A phenylalanine on one of the target's helices lay at the heart of this binding site, offering an aromatic surface with a glutamate on one side and a leucine on another. The target was an aminotransferase from Roseateles, or possibly one domain of it, and the binder was a helical minibinder of 68 residues.

Target sequence: MNSVSTPTAAAAIIDVRQIPPSQRHGLIFQHFESLPIGAWFDLHSDHEPLPLKQQFQALWPGQFDWEVLEGGPQQWRLRIGRRPAGKSCCGCCGGAAN

Starting binder sequence: QAFLKWLNKNFLYTLSKMKEIYDKAMASEKLRRYFSIERMARDMADGDPELAKALAEAMEKIIALANQ

Predicted structure:
């Protein structure tokens, strides 16, 4: 169920099917950047947005949560959360070699 | 006319994110294989080939200017 118990930051639902392709990624990134730390929004799609996830991993490594609430095949619902920027995890990800 | 203003703002914002991704990918061997200009433009355009072409051309110009 999609109930939110802490309404401090109103969760938005972004339905990409209602957005022209030219606007989708820009709107999603812009919304994510405006989220408070610890807040989230839901994304509704008719397909798995793998390119979008890869873009989040590049822009905000370790700084977002990616939760599949409903995983297709006809309807995808995702929850994308914002986490604080970490300089490094406990040495097990993101080495200096990369 | 609001549509034209919105288009320019969204396009420039999208370009700035592409540039940010590109810079991070060039700094990381792990990411470099995923993010060519053509692939990023196609992915950002989400199936719109004219937008993808416009984004790729703009990115190439930005990168060329940054390298001068």
């Amino acid at each position: 169920m999609n109930s939110v118990s802490t309404p401090t930051a109103a969760a938005a639902i972004i339905d990409v099917r209602q957005i022209p392709p030219s606007q989708r990624h820009g709107l999603i990134f812009q919304h994510f950047e405006s989220l408070p730390i610890g807040a989230w929004f839901d994304l509704h799609s008719d397909h798995e947005p793998l390119p979008l996830k890869q873009q989040f991993q590049a822009l905000w490594p370790g700084q977002f949560d990616w939760e599949v609430l409903e995983g297709g095949p006809q309807q995808w619902r995702l929850r994308i959360g914002r986490r604080p920027a970490g300089k490094s995890c406990c040495g097990c990800c993101g080495g200096a070699a990369n | 006319q609001a549509f034209l203003k919105w288009l320019n703002k969204n396009f420039l914002y999208t370009l700035s994110k592409m540039k940010e991704i590109y810079d991070k990918a060039m700094a990381s061997e792990k990411l470099r294989r995923y993010f060519s200009i053509e692939r990023m433009a196609r992915d950002m355009a989400d199936g719109d080939p004219e937008l993808a072409k416009a984004l790729a051309e703009a990115m190439e110009k930005i990168i060329a200017l940054a390298n001068q």

All structures and outcomes described here were computed, so they are plausible predictions that no experiment has checked. Each mutant was compared with the baseline, the best design up to that point.

## Mutant 1: L51Y

In the binder's fifth helix, L51 rested against S22 in a target loop. With tyrosine there, the design was expected to be a stronger binder, and it became the baseline. Y51 met the same serine, so the contacts offered no clear explanation, though the broader ring may have covered it better.

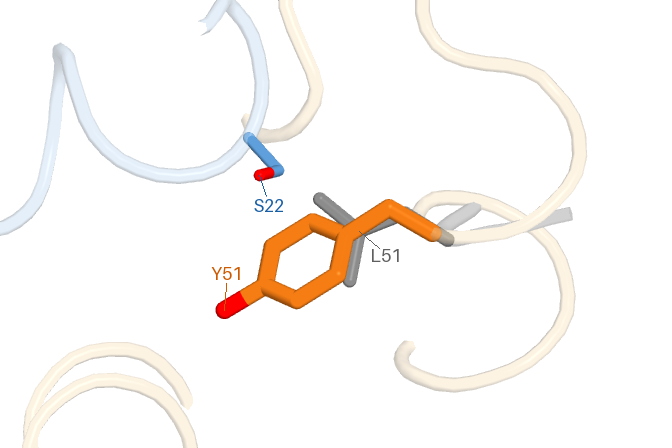
L51Y beside target S22, with the old side chain in gray, the new one in orange and the target in blue. These views use one predicted model apiece and draw its polar contacts as dashes; the text counts only contacts that most of the models share.

## Mutant 2: D46Y

The binder's loop residue D46 touched target P21 and R24, forming a salt bridge with the arginine. The tyrosine mutant was expected to be a far weaker binder and was set aside. Y46 kept both neighbors and also reached target H25 and H47, but the added contact apparently could not repay the loss of the charge pair.

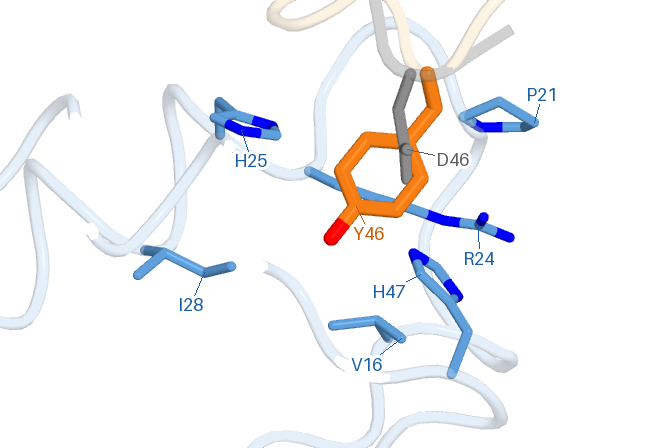
D46Y among target V16, P21, R24, H25, I28 and H47.

## Mutant 3: K61L

Leucine replaced K61, a residue of the binder's fifth helix with no lasting target contact. Predicted binding was about the same, and the baseline stood. L61 also stayed clear of the target, which probably explained why removing the charge mattered so little.

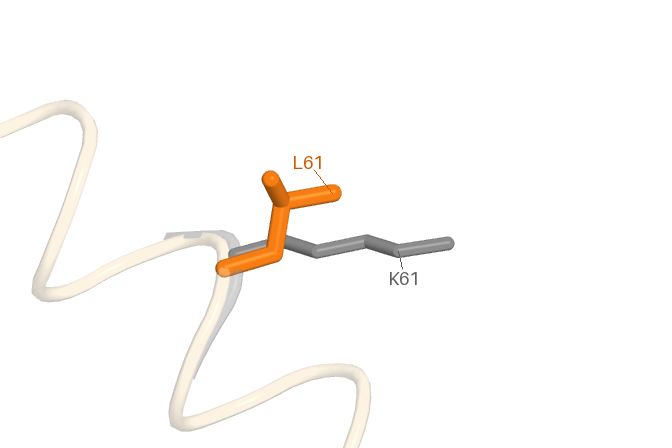
K61L, with no target residue near enough to draw.

## Mutant 4: K53E and I63V

These substitutions reversed a charge and shortened a hydrophobic side chain in the binder's fifth helix, where neither K53 nor I63 steadily touched the target. The pair was expected to give a stronger binder, and both were carried forward.

The new residues also lay off the interface. Elsewhere, binder W6 gained contact with target S22, while a backbone hydrogen bond between binder D43 and target H25 disappeared. The binder may have settled a little differently, but neither substitution could be credited alone.

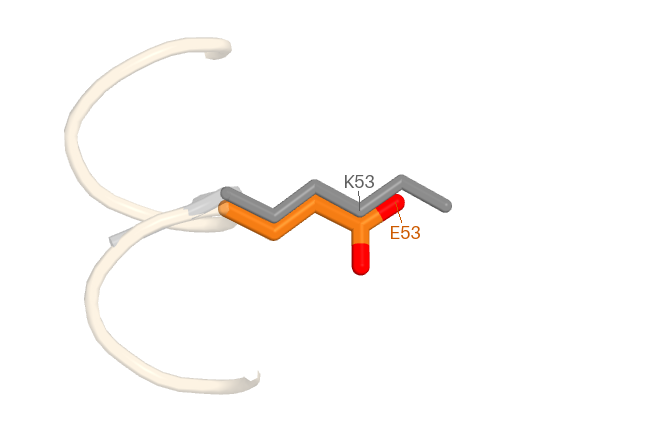
K53E, with no target residue within drawing distance.

## Mutant 5: Y13R and M44G

Y13, in the binder's second helix, lay against target G26, F29 and Q30, and hydrogen-bonded to E33 and the backbone of F29 and Q30. M44, in its fourth helix, nestled against target H25, F29 and Q55. Replacing both was expected to produce a much weaker binder, so neither change was kept.

No reliable bound arrangement emerged. Losing the ring and the methionine side chain plausibly uncovered target F29, and glycine may have loosened the helix, but these effects could not be separated.

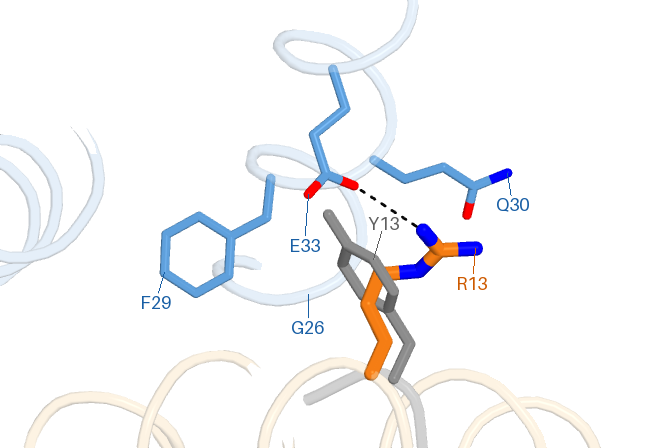
Y13R with target G26, F29, Q30 and E33.

## Mutant 6: N10L and K61L

N10, in the binder's second helix, only grazed target S22, Q23, G26 and L27, while binder K61 had no regular partner on the target. With leucine at both positions, the mutant was expected to be a stronger binder and took over as the baseline.

L10 settled against target Q23, G26 and L27, whereas L61 remained out of contact. Since K61L alone had made little difference earlier, N10L was the likely cause. Glycine leaves room on a helix surface, and leucine could fill that space beside the nonpolar target L27.

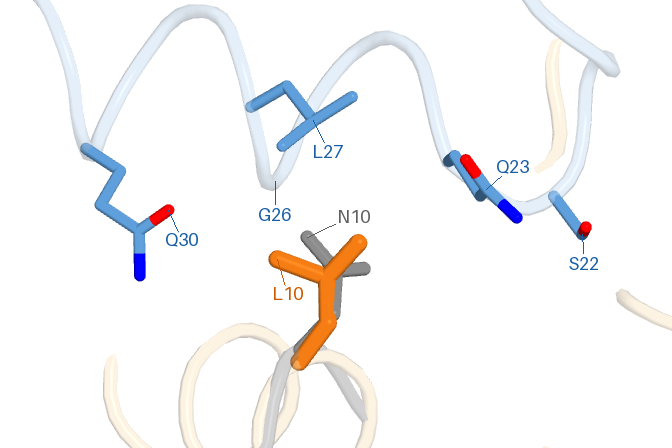
N10L near target S22, Q23, G26, L27 and Q30.

## Mutant 7: Y13E

Glutamate replaced binder Y13, which leaned on target F29 and Q30 and hydrogen-bonded to their backbone and to E33. A far weaker binder was expected, and tyrosine stayed. The mutant could not be placed on the target with confidence. It had lost an aromatic ring, and its new negative charge would probably repel target E33.

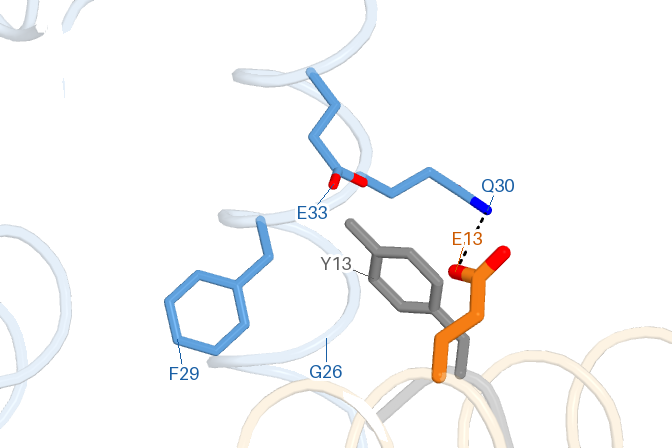
Y13E alongside target G26, F29, Q30 and E33.

## Mutant 8: L10S

Binder L10, which covered target Q23, G26 and L27, was changed to serine. This mutant was expected to be a much weaker binder and was dropped. S10 made no persistent contact with the target, suggesting that serine, like the original asparagine, was too small or too polar for this patch.

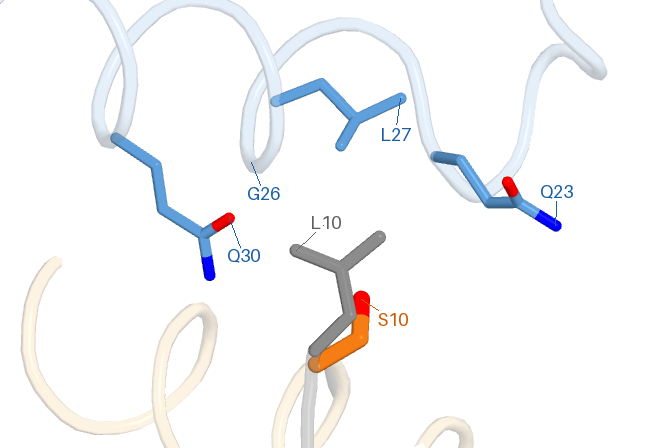
L10S with target Q23, G26, L27 and Q30.

## Mutant 9: L10F

The same binder leucine, lying over target Q23, G26 and L27, was next exchanged for phenylalanine. The expectation was a weaker binder, so L10 remained. F10 kept those contacts and extended to target Q30. Its hydrophobicity may have made it less costly than serine, but the rigid ring probably fitted less well than leucine's branched side chain.

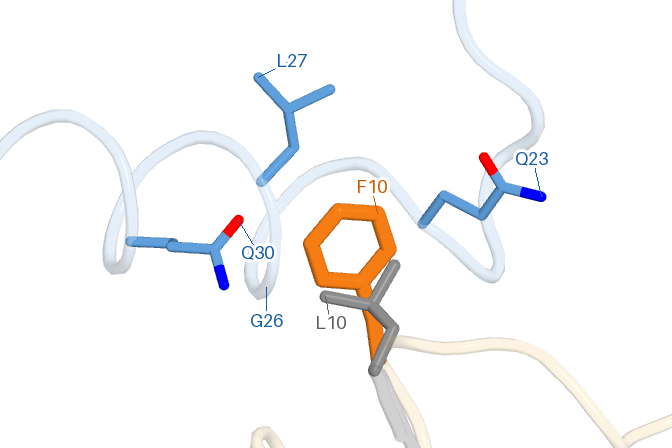
L10F beside target Q23, G26, L27 and Q30.

## Mutant 10: E20I

Farther along the binder's second helix, E20 rested on target L59. Isoleucine here was expected to make a far weaker binder, leaving the baseline unchanged. The modelled complex became uncertain, which the original contact did not explain. Perhaps glutamate could lay its flexible stem on the leucine while keeping its charge in water, as isoleucine could not.

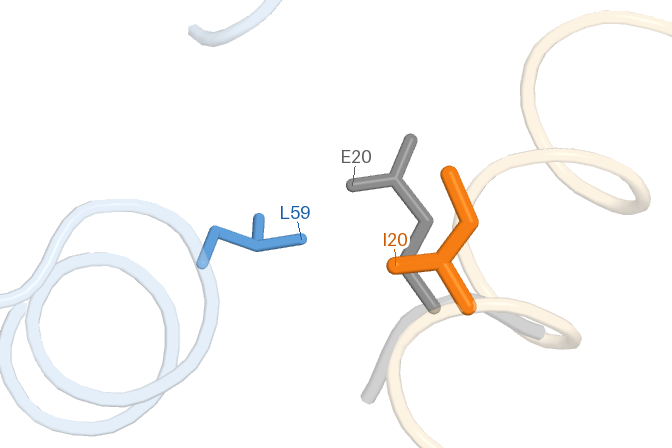
E20I overlaid on the earlier design's pose, next to target L59.

## Mutant 11: Y13R and D43L

Binder Y13 engaged target F29, Q30 and E33, while D43, in the binder's fourth helix, sat against target P51. The double mutant was expected to be a much weaker binder and was discarded. Its position on the target was unresolved. Arginine could in principle pair with target E33, yet both mutants carrying it fared badly. It was never tried alone, so its share of the loss remained unknown.

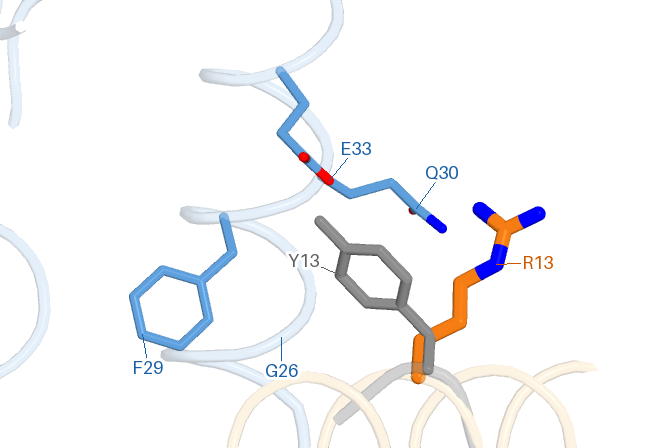
Y13R overlaid on the earlier design's pose, with target G26, F29, Q30 and E33.

## Mutant 12: W6Y

W6, in the binder's first helix, touched target S22. Exchanging it for tyrosine gave what was expected to be a stronger binder, and the substitution joined the baseline. Y6 had the same partner, leaving the reason unclear. A smaller aromatic ring may have sat more comfortably against a serine that binder Y51 also touched.

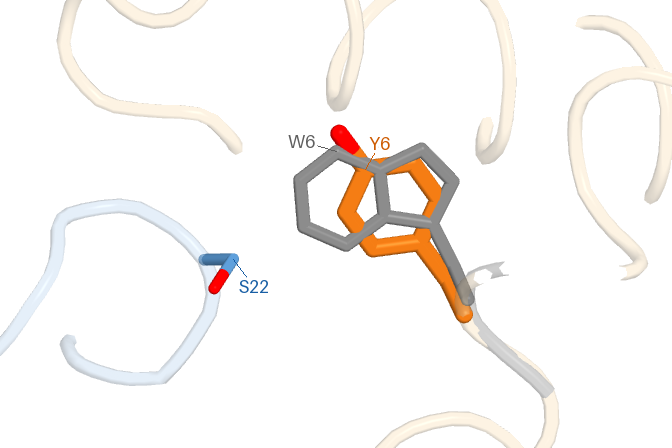
W6Y next to target S22.

## Mutant 13: Y13A

Alanine removed the ring and hydroxyl with which binder Y13 met target F29, Q30 and E33. The result was expected to be a far weaker binder, and the baseline held. No dependable complex was predicted. Because alanine adds no charge and suits helices, the likeliest cause was the loss of tyrosine's own packing and hydrogen bonds.

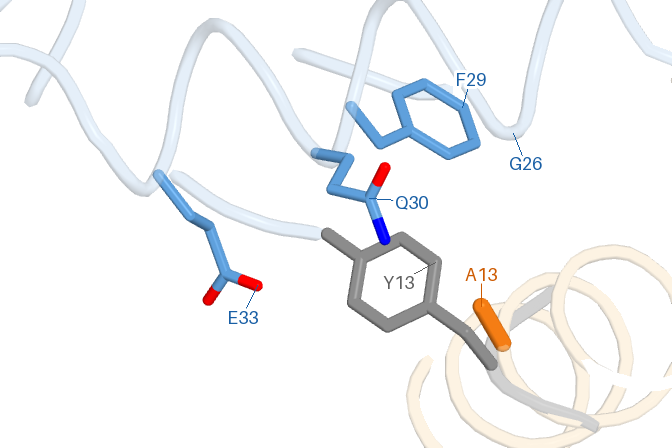
Y13A superimposed on the earlier design's pose, with target G26, F29, Q30 and E33.

## Mutant 14: D43E

Binder D43, against target P51, was lengthened by one methylene group with its charge preserved. A much weaker binder was expected, and aspartate was retained. The mutant had no well-defined placement on the target. Space near the proline may have been tight, which would also fit the earlier mutant containing D43L.

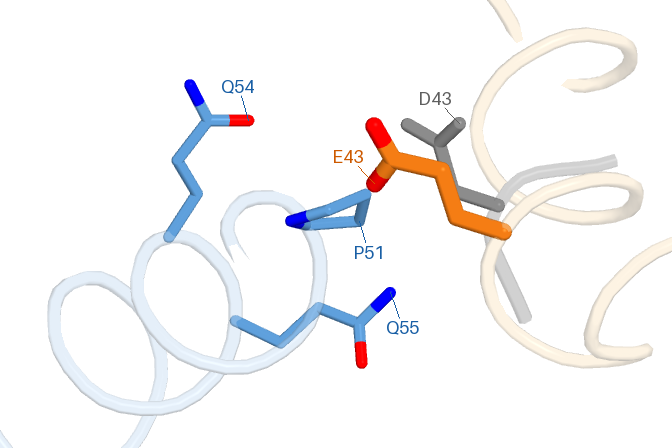
D43E overlaid on the earlier design's pose, near target P51, Q54 and Q55.

## Mutant 15: D48L

Leucine replaced D48, a binder loop residue in contact with target P21. This design was expected to be a far weaker binder and was not kept. Its contacts could not be assigned reliably. Aspartate often stabilizes turns, so leucine may have disturbed the loop that also presented binder D46 to target R24.

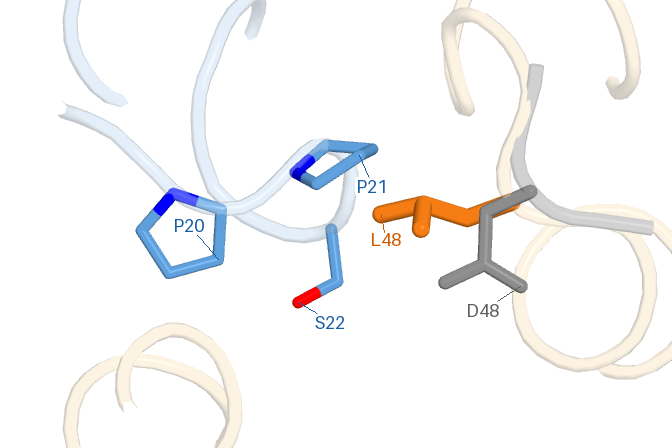
D48L superimposed on the earlier design's pose, beside target P20, P21 and S22.

## Mutant 16: M44D and Y51T

Binder M44 lay among target H25, F29 and Q55, while binder Y51 touched target S22 and by now also hydrogen-bonded to its backbone. Together, the substitutions were expected to yield a much weaker binder, and both were left out.

No convincing bound structure emerged. Aspartate would bring a charge next to the target's phenylalanine, and threonine might fall short of the serine, so either or both could have been responsible.

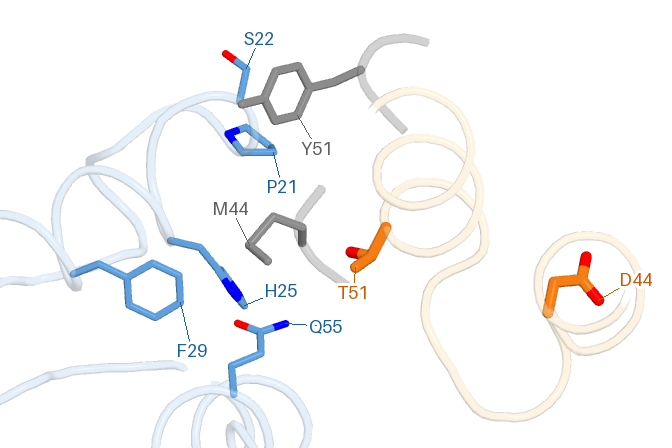
M44D and Y51T overlaid on the earlier design's pose, with target P21, S22, H25, F29 and Q55.

## What the predictions favored

The best design was mutant 12, carrying W6Y, N10L, L51Y, K53E, K61L and I63V. It was expected to be a far stronger binder than the starting design, and its interface was modelled with confidence.

Final binder sequence: QAFLKYLNKLFLYTLSKMKEIYDKAMASEKLRRYFSIERMARDMADGDPEYAEALAEAMELIVALANQ

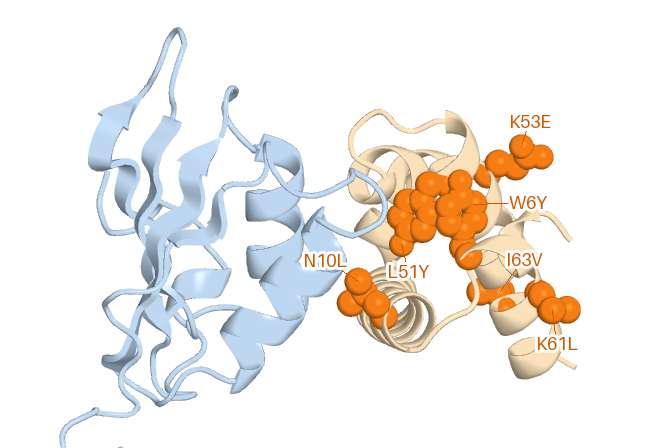
The final complex, with the target in pale blue, the binder in pale orange and side chains that differ from the start as orange spheres.

The predictions favored a binder that surrounded target F29 and satisfied the polar groups nearby. Binder Y13 supplied both a ring and hydrogen bonds, and every mutant lacking it fared much worse. Binder M44 added flexible, nonpolar packing, although it was never changed alone. Binder K17 paired with target E33, and binder I21 and K24 engaged target A58 and L59, but alternatives at these positions went untested.

Binder position 10 did best with leucine, a medium-sized hydrophobic residue, over target G26 and L27. Tyrosines were preferred at binder positions 6 and 51, beside target S22. The predictions also favored keeping the binder's acidic residues at the interface: D46 for its salt bridge to target R24, and E20, D43 and D48 against target L59, P51 and P21, respectively.

The changes to avoid in the binder were removing the ring at 13, placing a small polar residue or a bulky ring at 10, lengthening D43, and trading the acids at 20, 46 or 48 for more hydrophobic side chains. At both 10 and 46, suitable shape and chemistry appeared to matter more to predicted binding than reaching additional target residues.